Substitutions in a minibinder against a Rhodobacterales helix-turn-helix protein

The site on this helix-turn-helix protein from Rhodobacterales is a hydrophobic patch with arginines on one side and acidic residues on the other. A binder has to cover the nonpolar surface while leaving the nearby charges with either water or a partner. All structures and outcomes here were computed, and real molecules may behave differently.

Target sequence: MNLRERVAKNIIDRRKSIGLSQEDLARQAGLSRAYVGKIENARFSVTIDTIEKIAHALEVEADVLFEPR

Starting binder, 91 residues: MSRAERERVSRGLIRAMLDLMEFGSDVANEVRADRGGLEEAKRRGKRRYRRYLEANREKVLALTRDPAARRHAFRIFARVLREFFEEVDSV

The predicted pose of the binder on its target:
């Protein structure tokens, strides 16, 4: 599992743990559903601002998304 | 550690991680595509990635003197390096 895949899984795990659909996460982060889907499938090239929007919607500090599993 | 310092460290770490994602993907792809000796390609890719990762780690560590924050960052970078080596070893 590489870093991109680890971040994707951390996002999925947290999203599900707080009961959000992929669409809910996208709405709360101000992103498109398709873009969130690419991120969760480890197919992303993202800005720091995008990561921070996702972290905020997931109610975690952004660096938590990079934590080892 | 001040709120401002914590925010600078957090953004620095995130930036380093994003840079490592892109570089790691590029290096891993180069190893997969190498037509020469695979084991030499793996060693070369690992060396390049470690060097790049260590440079990014030092940039983040320079953002703070707080021991706990530095320990946290170091742990993250160490795991990322281990995971990359495992990815390359599996090629």
């Amino acid at each position: 599992m590489n870093l991109r895949e680890r971040v994707a899984k951390n996002i999925i795990d947290r999203r599900k743990s707080i009961g959000l659909s992929q669409e809910d996460l996208a709405r709360q982060a101000g992103l498109s559903r398709a873009y969130v889907g690419k991120i969760e499938n480890a197919r992303f090239s993202v800005t720091i601002d995008t990561i921070e929007k996702i972290a905020h919607a997931l109610e975690v500090e952004a660096d938590v998304l990079f934590e080892p599993r | 550690m001040s709120r401002a310092e914590r925010e600078r460290v957090s953004r620095g770490l995130i930036r380093a991680m994003l840079d490592l994602m892109e570089f790691g993907s590029d290096v891993a792809n180069e190893v997969r595509a190498d037509r020469g000796g695979l084991e030499e390609a793996k060693r070369r890719g690992k060396r390049r990635y470690r060097r790049y990762l260590e440079a990014n780690r030092e940039k983040v560590l320079a953002l703070t003197r707080d021991p706990a924050a530095r320990r946290h960052a170091f742990r993250i970078f160490a795991r990322v390096l281990r995971e990359f080596f495992e990815e390359v070893d599996s090629v």

The binder faced the target with helices 1 and 3. Each design made substitutions in the incumbent, the best binder so far, and was compared with it.

R11L+M21Q+R79I made the modelled interaction much weaker. On helix 1, R11 had formed salt bridges with target D49 and E52, and M21 had nestled among target L3, R4, V7, F44 and F66. On helix 3, R79 had touched target P68. No reliable complex was predicted, perhaps because polar glutamine suited the mostly hydrophobic pocket poorly, though no substitution was isolated.

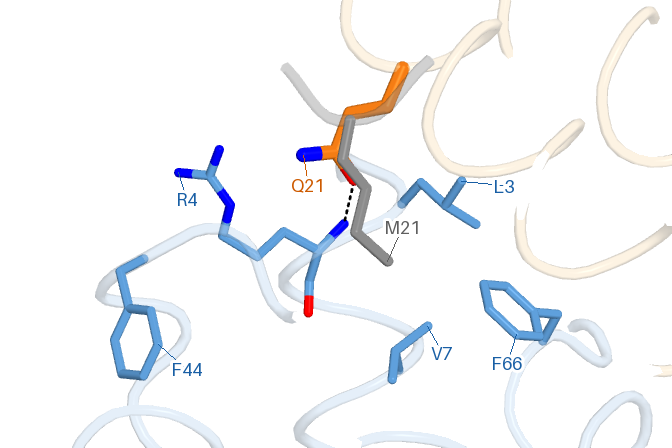
M21Q beside target L3, R4, V7, F44 and F66, with the old side chain gray, the new one orange and the target's residues blue. In every panel, a dashed line is a polar contact in that particular model; some don't hold up in repeat predictions, and the text doesn't count them.

I14W alone weakened the predicted interaction sharply. The helix 1 isoleucine had fitted against target I48, A62 and F66. Tryptophan left the binder's placement uncertain, probably because its rings were too large for that space.

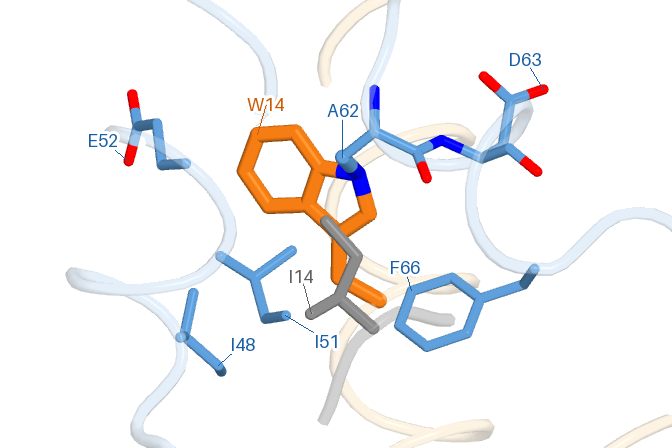
I14W with target I48, A62, D63 and F66.

M17L+L18Y+R79I left the modelled interaction about the same, and the start remained the incumbent. In helix 1, L17 kept methionine's contact with target F66 but lost target L3. Y18 preserved leucine's packing against target V46, T47, I48 and I51 and added a hydrogen bond to the V46 backbone. I79 still met target P68. Gains and losses may have cancelled.

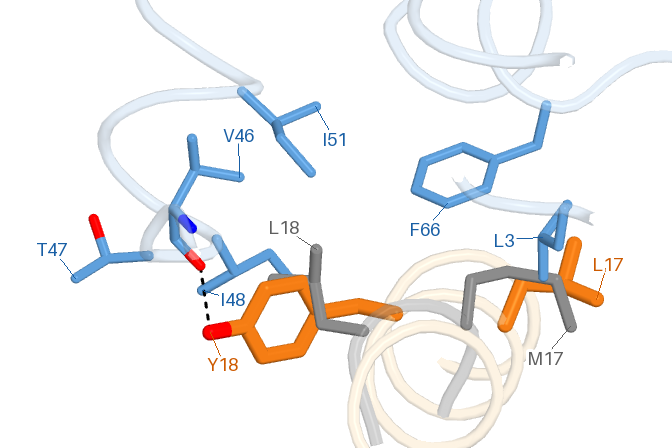
L18Y and M17L against target L3, V46, T47, I48, I51 and F66.

With M21Y+H72R+R75N, the computed interaction became far weaker. M21 had filled the pocket around target V7 and F44, while on helix 3 H72 had hydrogen-bonded to target E67 and R75 had no lasting partner. A rigid tyrosine may have crowded the pocket, but there was no dependable pose to show it.

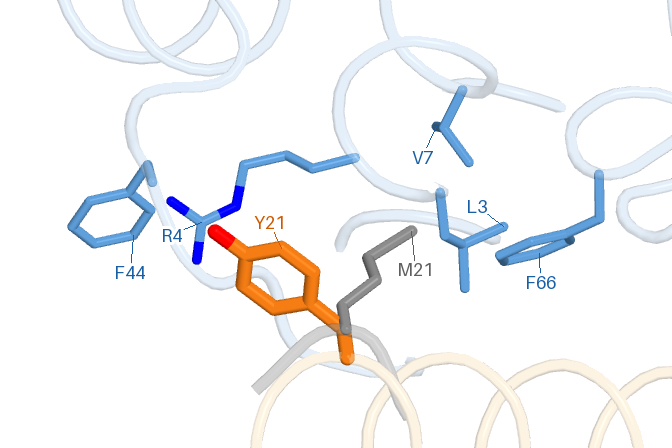
M21Y among target L3, R4, V7, F44 and F66.

R11I+E22A+S25W greatly weakened the modelled interaction. Along with the R11 salt bridges, helix 1 gave up E22, which had paired with target R4 and hydrogen-bonded to target S45, and S25, another hydrogen-bond partner of R4. Removing polar contacts on both sides of the patch may explain why no clear binding mode emerged.

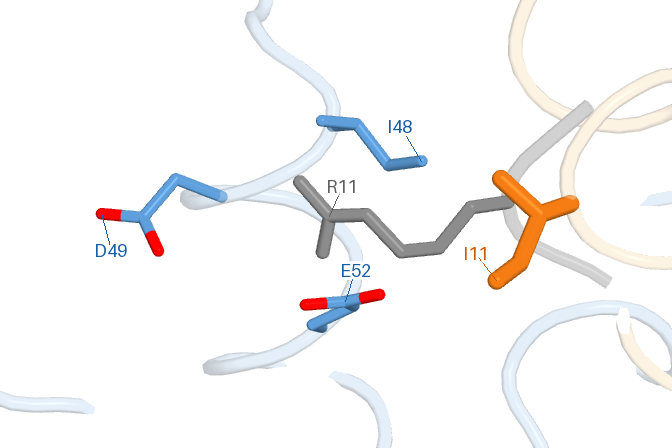
R11I near target I48, D49 and E52.

The predicted interaction was much weaker for R11E+L13A+I14K, which could not be placed reliably. Binder L13 had only grazed target D63. Likelier causes were a glutamate facing acidic target D49 and E52, and a charged lysine where I14 had met nonpolar surface.

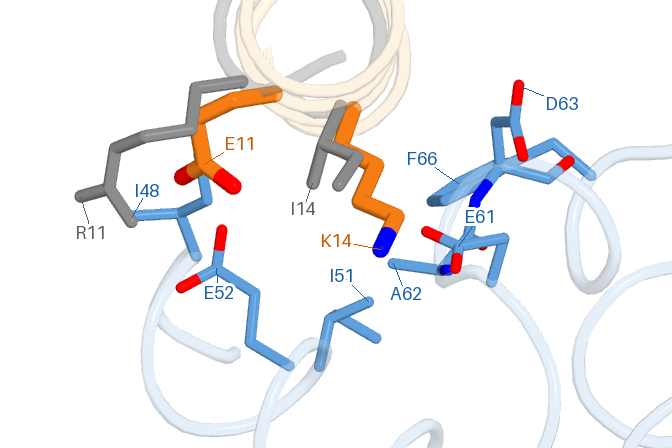
I14K and R11E, laid onto the incumbent's pose, near target I48, E52, A62 and F66.

M17R+H72S+R79N gave a far weaker modelled interaction and an uncertain complex. M17 had lain against target L3 and F66, where burying an arginine would plausibly be costly. The binder's partners for target E67 and P68 also changed, so the cause was unresolved.

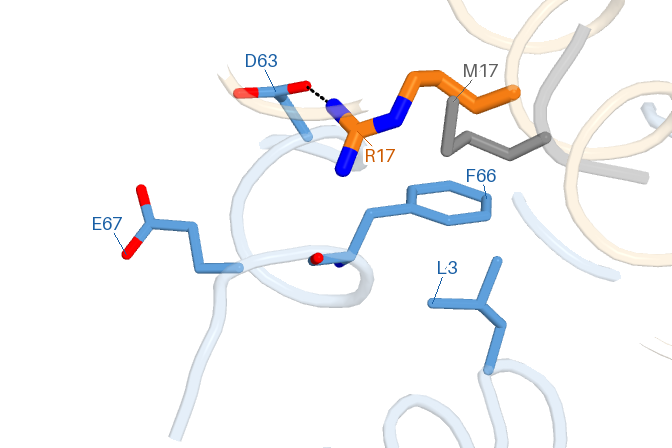
M17R with target L3, D63, F66 and E67.

L20Y+R75Q+R79K weakened the computed interaction severely, leaving no trustworthy pose. L20 on helix 1 had only brushed target L3, R75 had no regular partner, and R79 had rested on target P68. These sparse contacts did not explain so large a loss.

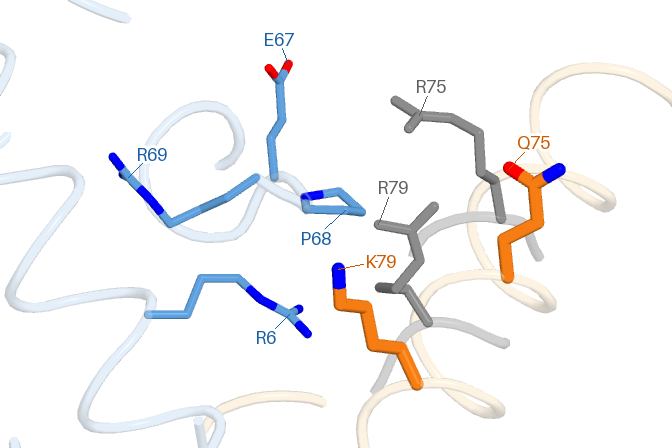
R79K and R75Q near target R6, E67, P68 and R69.

E22L by itself made the modelled interaction much weaker. Leucine could form neither the salt bridge to target R4 nor the hydrogen bond to target S45, which it now scarcely reached. Binder M21 also lost target V7, and binder E87 lost target N2, suggesting that the carboxylate helped seat the wider interface.

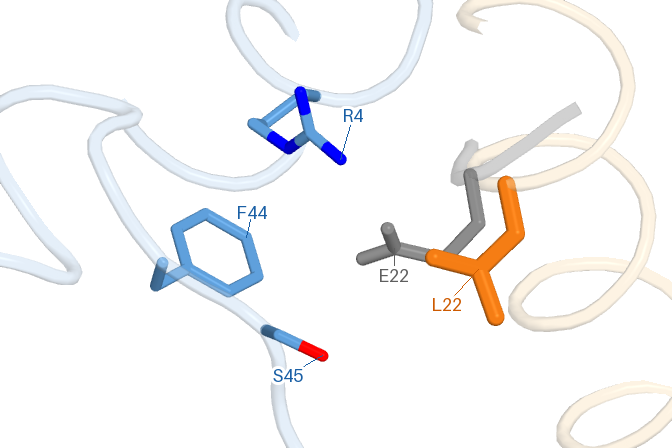
E22L beside target R4, F44 and S45.

For R15E+M17K+E87I, predicted binding was far weaker and the arrangement unclear. R15 on helix 1 had skimmed target I48, and E87 on helix 3 had hydrogen-bonded to target N2. Losing that bond, or bringing lysine's charge up to target L3 and F66, could have contributed.

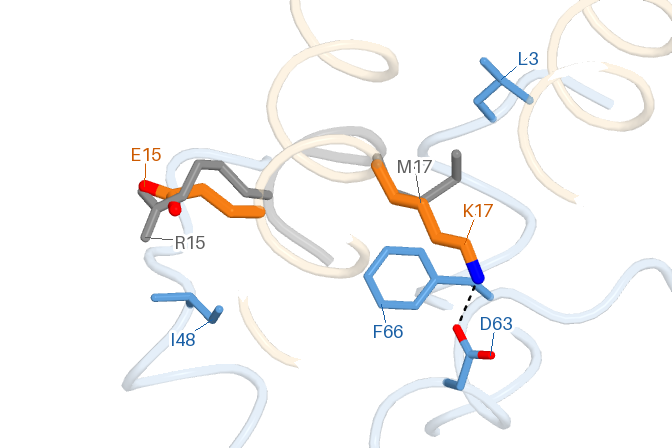
M17K and R15E with target L3, I48, D63 and F66.

R11V+E22L+S25D produced a much weaker modelled interaction, with no settled pose. E22L had been enough for such a loss on its own, so little could be inferred about removing the R11 salt bridges or replacing the serine that bonded to target R4.

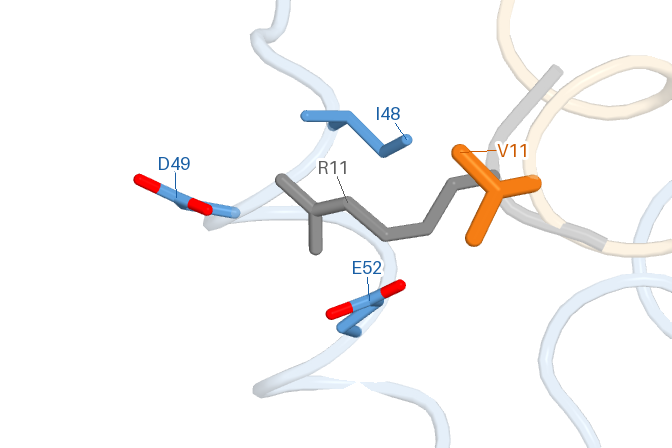
R11V facing target I48, D49 and E52.

R11A+L13P+R75E sharply weakened the predicted interaction. Alanine could not pair with target D49 and E52, whereas L13 and R75 had offered little contact to lose. Proline may have distorted helix 1, though the complex was too uncertain to tell.

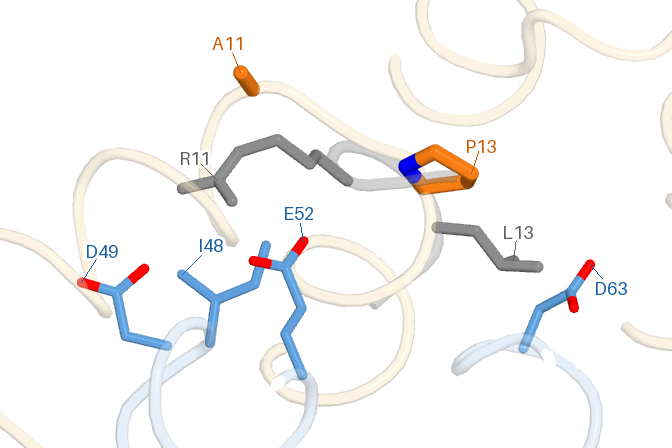
R11A and L13P, laid onto the incumbent's pose, near target I48, D49, E52 and D63.

With M17I alone, the modelled interaction became far weaker and the binder had no well-defined position. Isoleucine is also hydrophobic, so shape was the likely problem. Its branch next to the backbone may fit beside target L3 and F66 less easily than methionine or leucine.

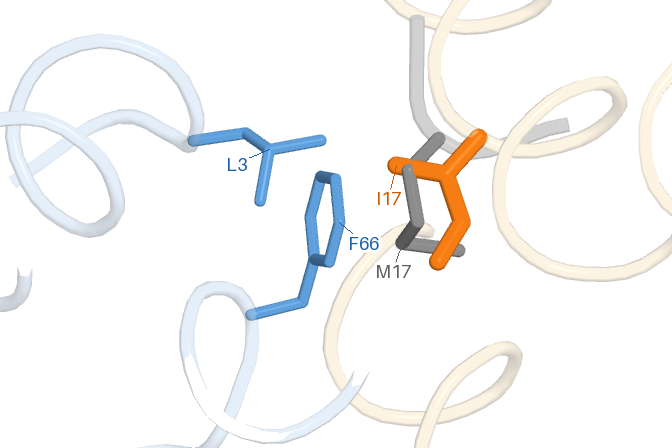
M17I against target L3 and F66.

I14T made the modelled interaction much stronger, and this design became the incumbent. Threonine kept the packing against target I48, A62 and F66 and added a hydrogen bond to the backbone of target D63. Binder S10 and L13 also engaged D63, and binder R15 met target I48, although M17 lost target L3 and M21 lost target V7. A smaller side chain with a hydroxyl apparently suited this boundary between nonpolar and polar surface.

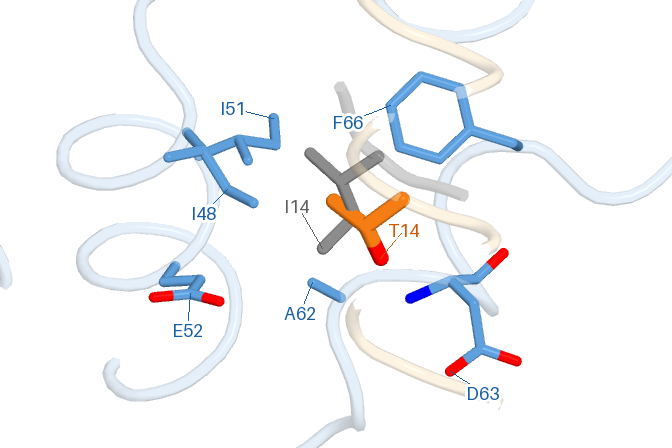
I14T with target I48, A62, D63 and F66.

On the new incumbent, M17Y+H72Y+E83F left the computed interaction much weaker, without a credible pose. M17 had packed against target F66, H72 had hardly reached target E67, and E83 on helix 3 had formed a salt bridge with target R6. Aromatic bulk or the lost charge pair could have been responsible.

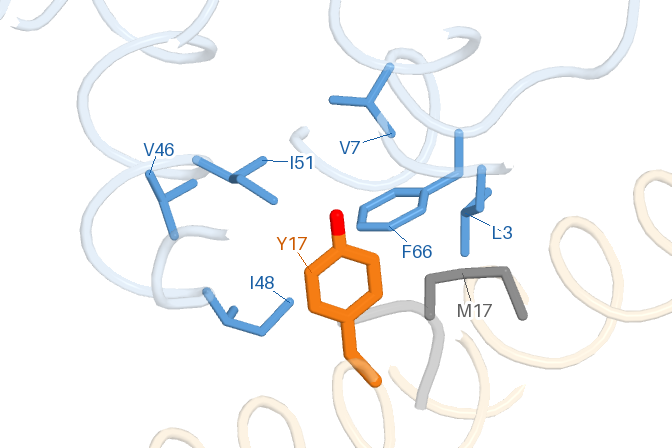
M17Y among target L3, V7, V46, I48, I51 and F66.

E87L weakened predicted binding greatly. The glutamate had touched and hydrogen-bonded to target N2, and with leucine the complex was no longer well defined. A polar side chain seemed to matter at this edge.

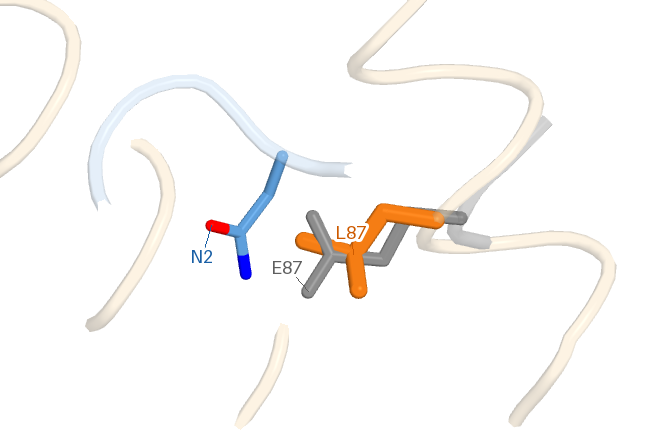
E87L, laid onto the incumbent's pose, beside target N2.

E7K+S10I+V80T strengthened the modelled interaction and was carried forward with I14T. In helix 1, position 7 had no consistent contact before or after, while I10 traded serine's hydrogen bond to target D63 for packing against target E61 and D63. In helix 3, T80 kept valine's contact with target L3 and added a hydrogen bond to target R6. Binder M17 regained target L3, H72 bonded to target D63 and I76 met target F66, while L13 left D63.

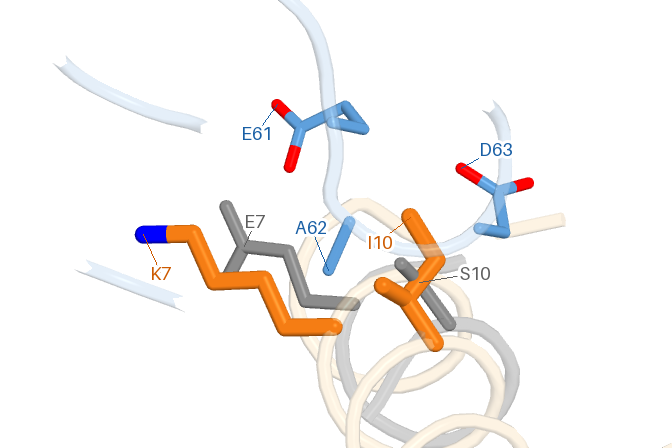
S10I and E7K near target E61, A62 and D63.

The reversion I10S left the predicted interaction essentially unchanged, and the incumbent stayed. Hydrogen bonds from S10 and T14 to target D63 returned in place of isoleucine's packing. The preceding gain therefore probably came from V80T or E7K, with the contacts pointing toward V80T, though neither was tested alone.

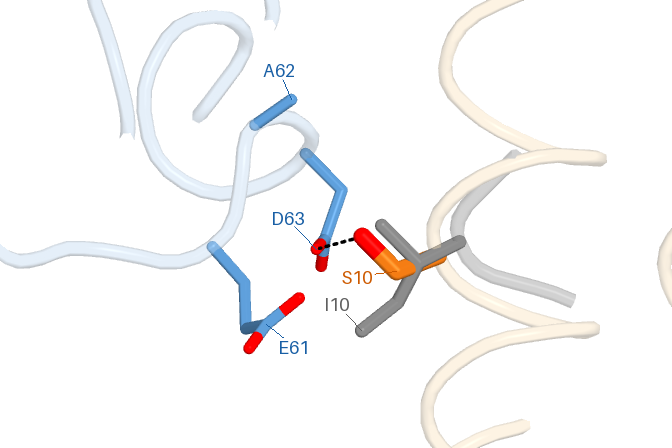
I10S beside target E61, A62 and D63.

I10N+R11P+E83D made little difference to the modelled interaction and was not kept. N10 hydrogen-bonded to target D63, and D83 retained the salt bridge to target R6 without glutamate's packing. P11 lost arginine's contacts with target I48 and E52, while the binder's own R6 gained a salt bridge to target D63, perhaps compensating. R11 was thus dispensable here, which cautions against blaming it for earlier losses.

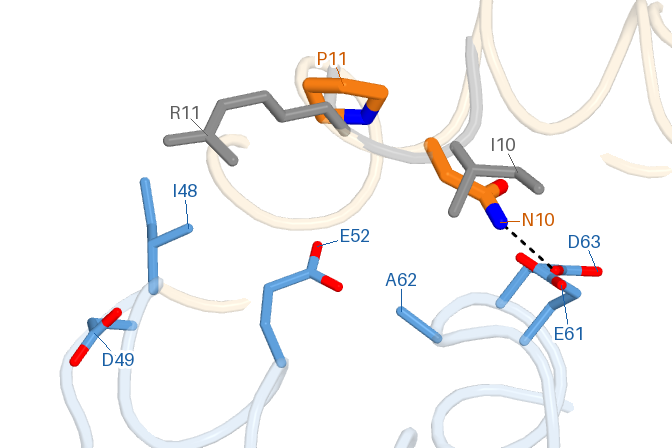
I10N and R11P with target I48, D49, E52, E61 and D63.

The best design overall was E7K+S10I+I14T+V80T, with a predicted interaction far stronger than that of the start.

Its sequence: MSRAERKRVIRGLTRAMLDLMEFGSDVANEVRADRGGLEEAKRRGKRRYRRYLEANREKVLALTRDPAARRHAFRIFARTLREFFEEVDSV

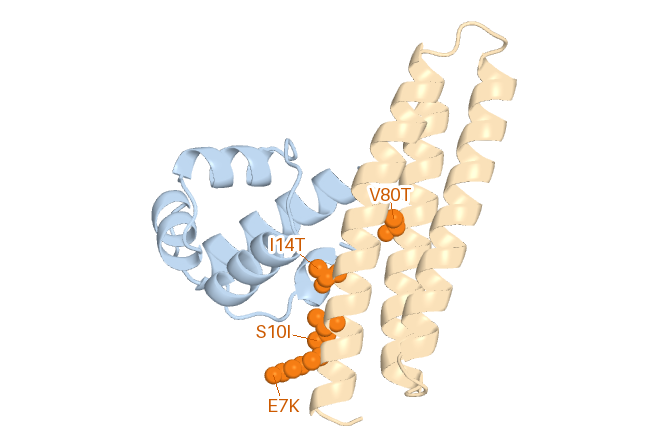
The whole final complex, with the target pale blue, the binder pale orange and the E7K+S10I+I14T+V80T side chains as orange spheres.

The predictions favored a binder that covered target L3, V7, F44, I48 and F66 with hydrophobic side chains at positions 17, 18 and 21. Methionine served at 17 and 21, and leucine at 17 with tyrosine at 18 was tolerated. At 14 they preferred the small threonine, although its hydrogen bond to the target backbone did not persist in the best design. Around this core they favored polar partners: glutamate at 22 for target R4 and S45 and, less certainly, threonine at 80 and an acid at 83 for target R6. Glutamate at 87 was preferred to leucine, even though its contact with target N2 was not a steady part of the final interface. Positions 10 and 11 allowed more variety. The clearest things to avoid were tryptophan at 14, isoleucine at 17 and leucine at 22 or 87. Positive charge at 14 or 17, tyrosine at 17 or 21 and glutamine at 21 also looked unfavorable, but were seen only alongside other substitutions.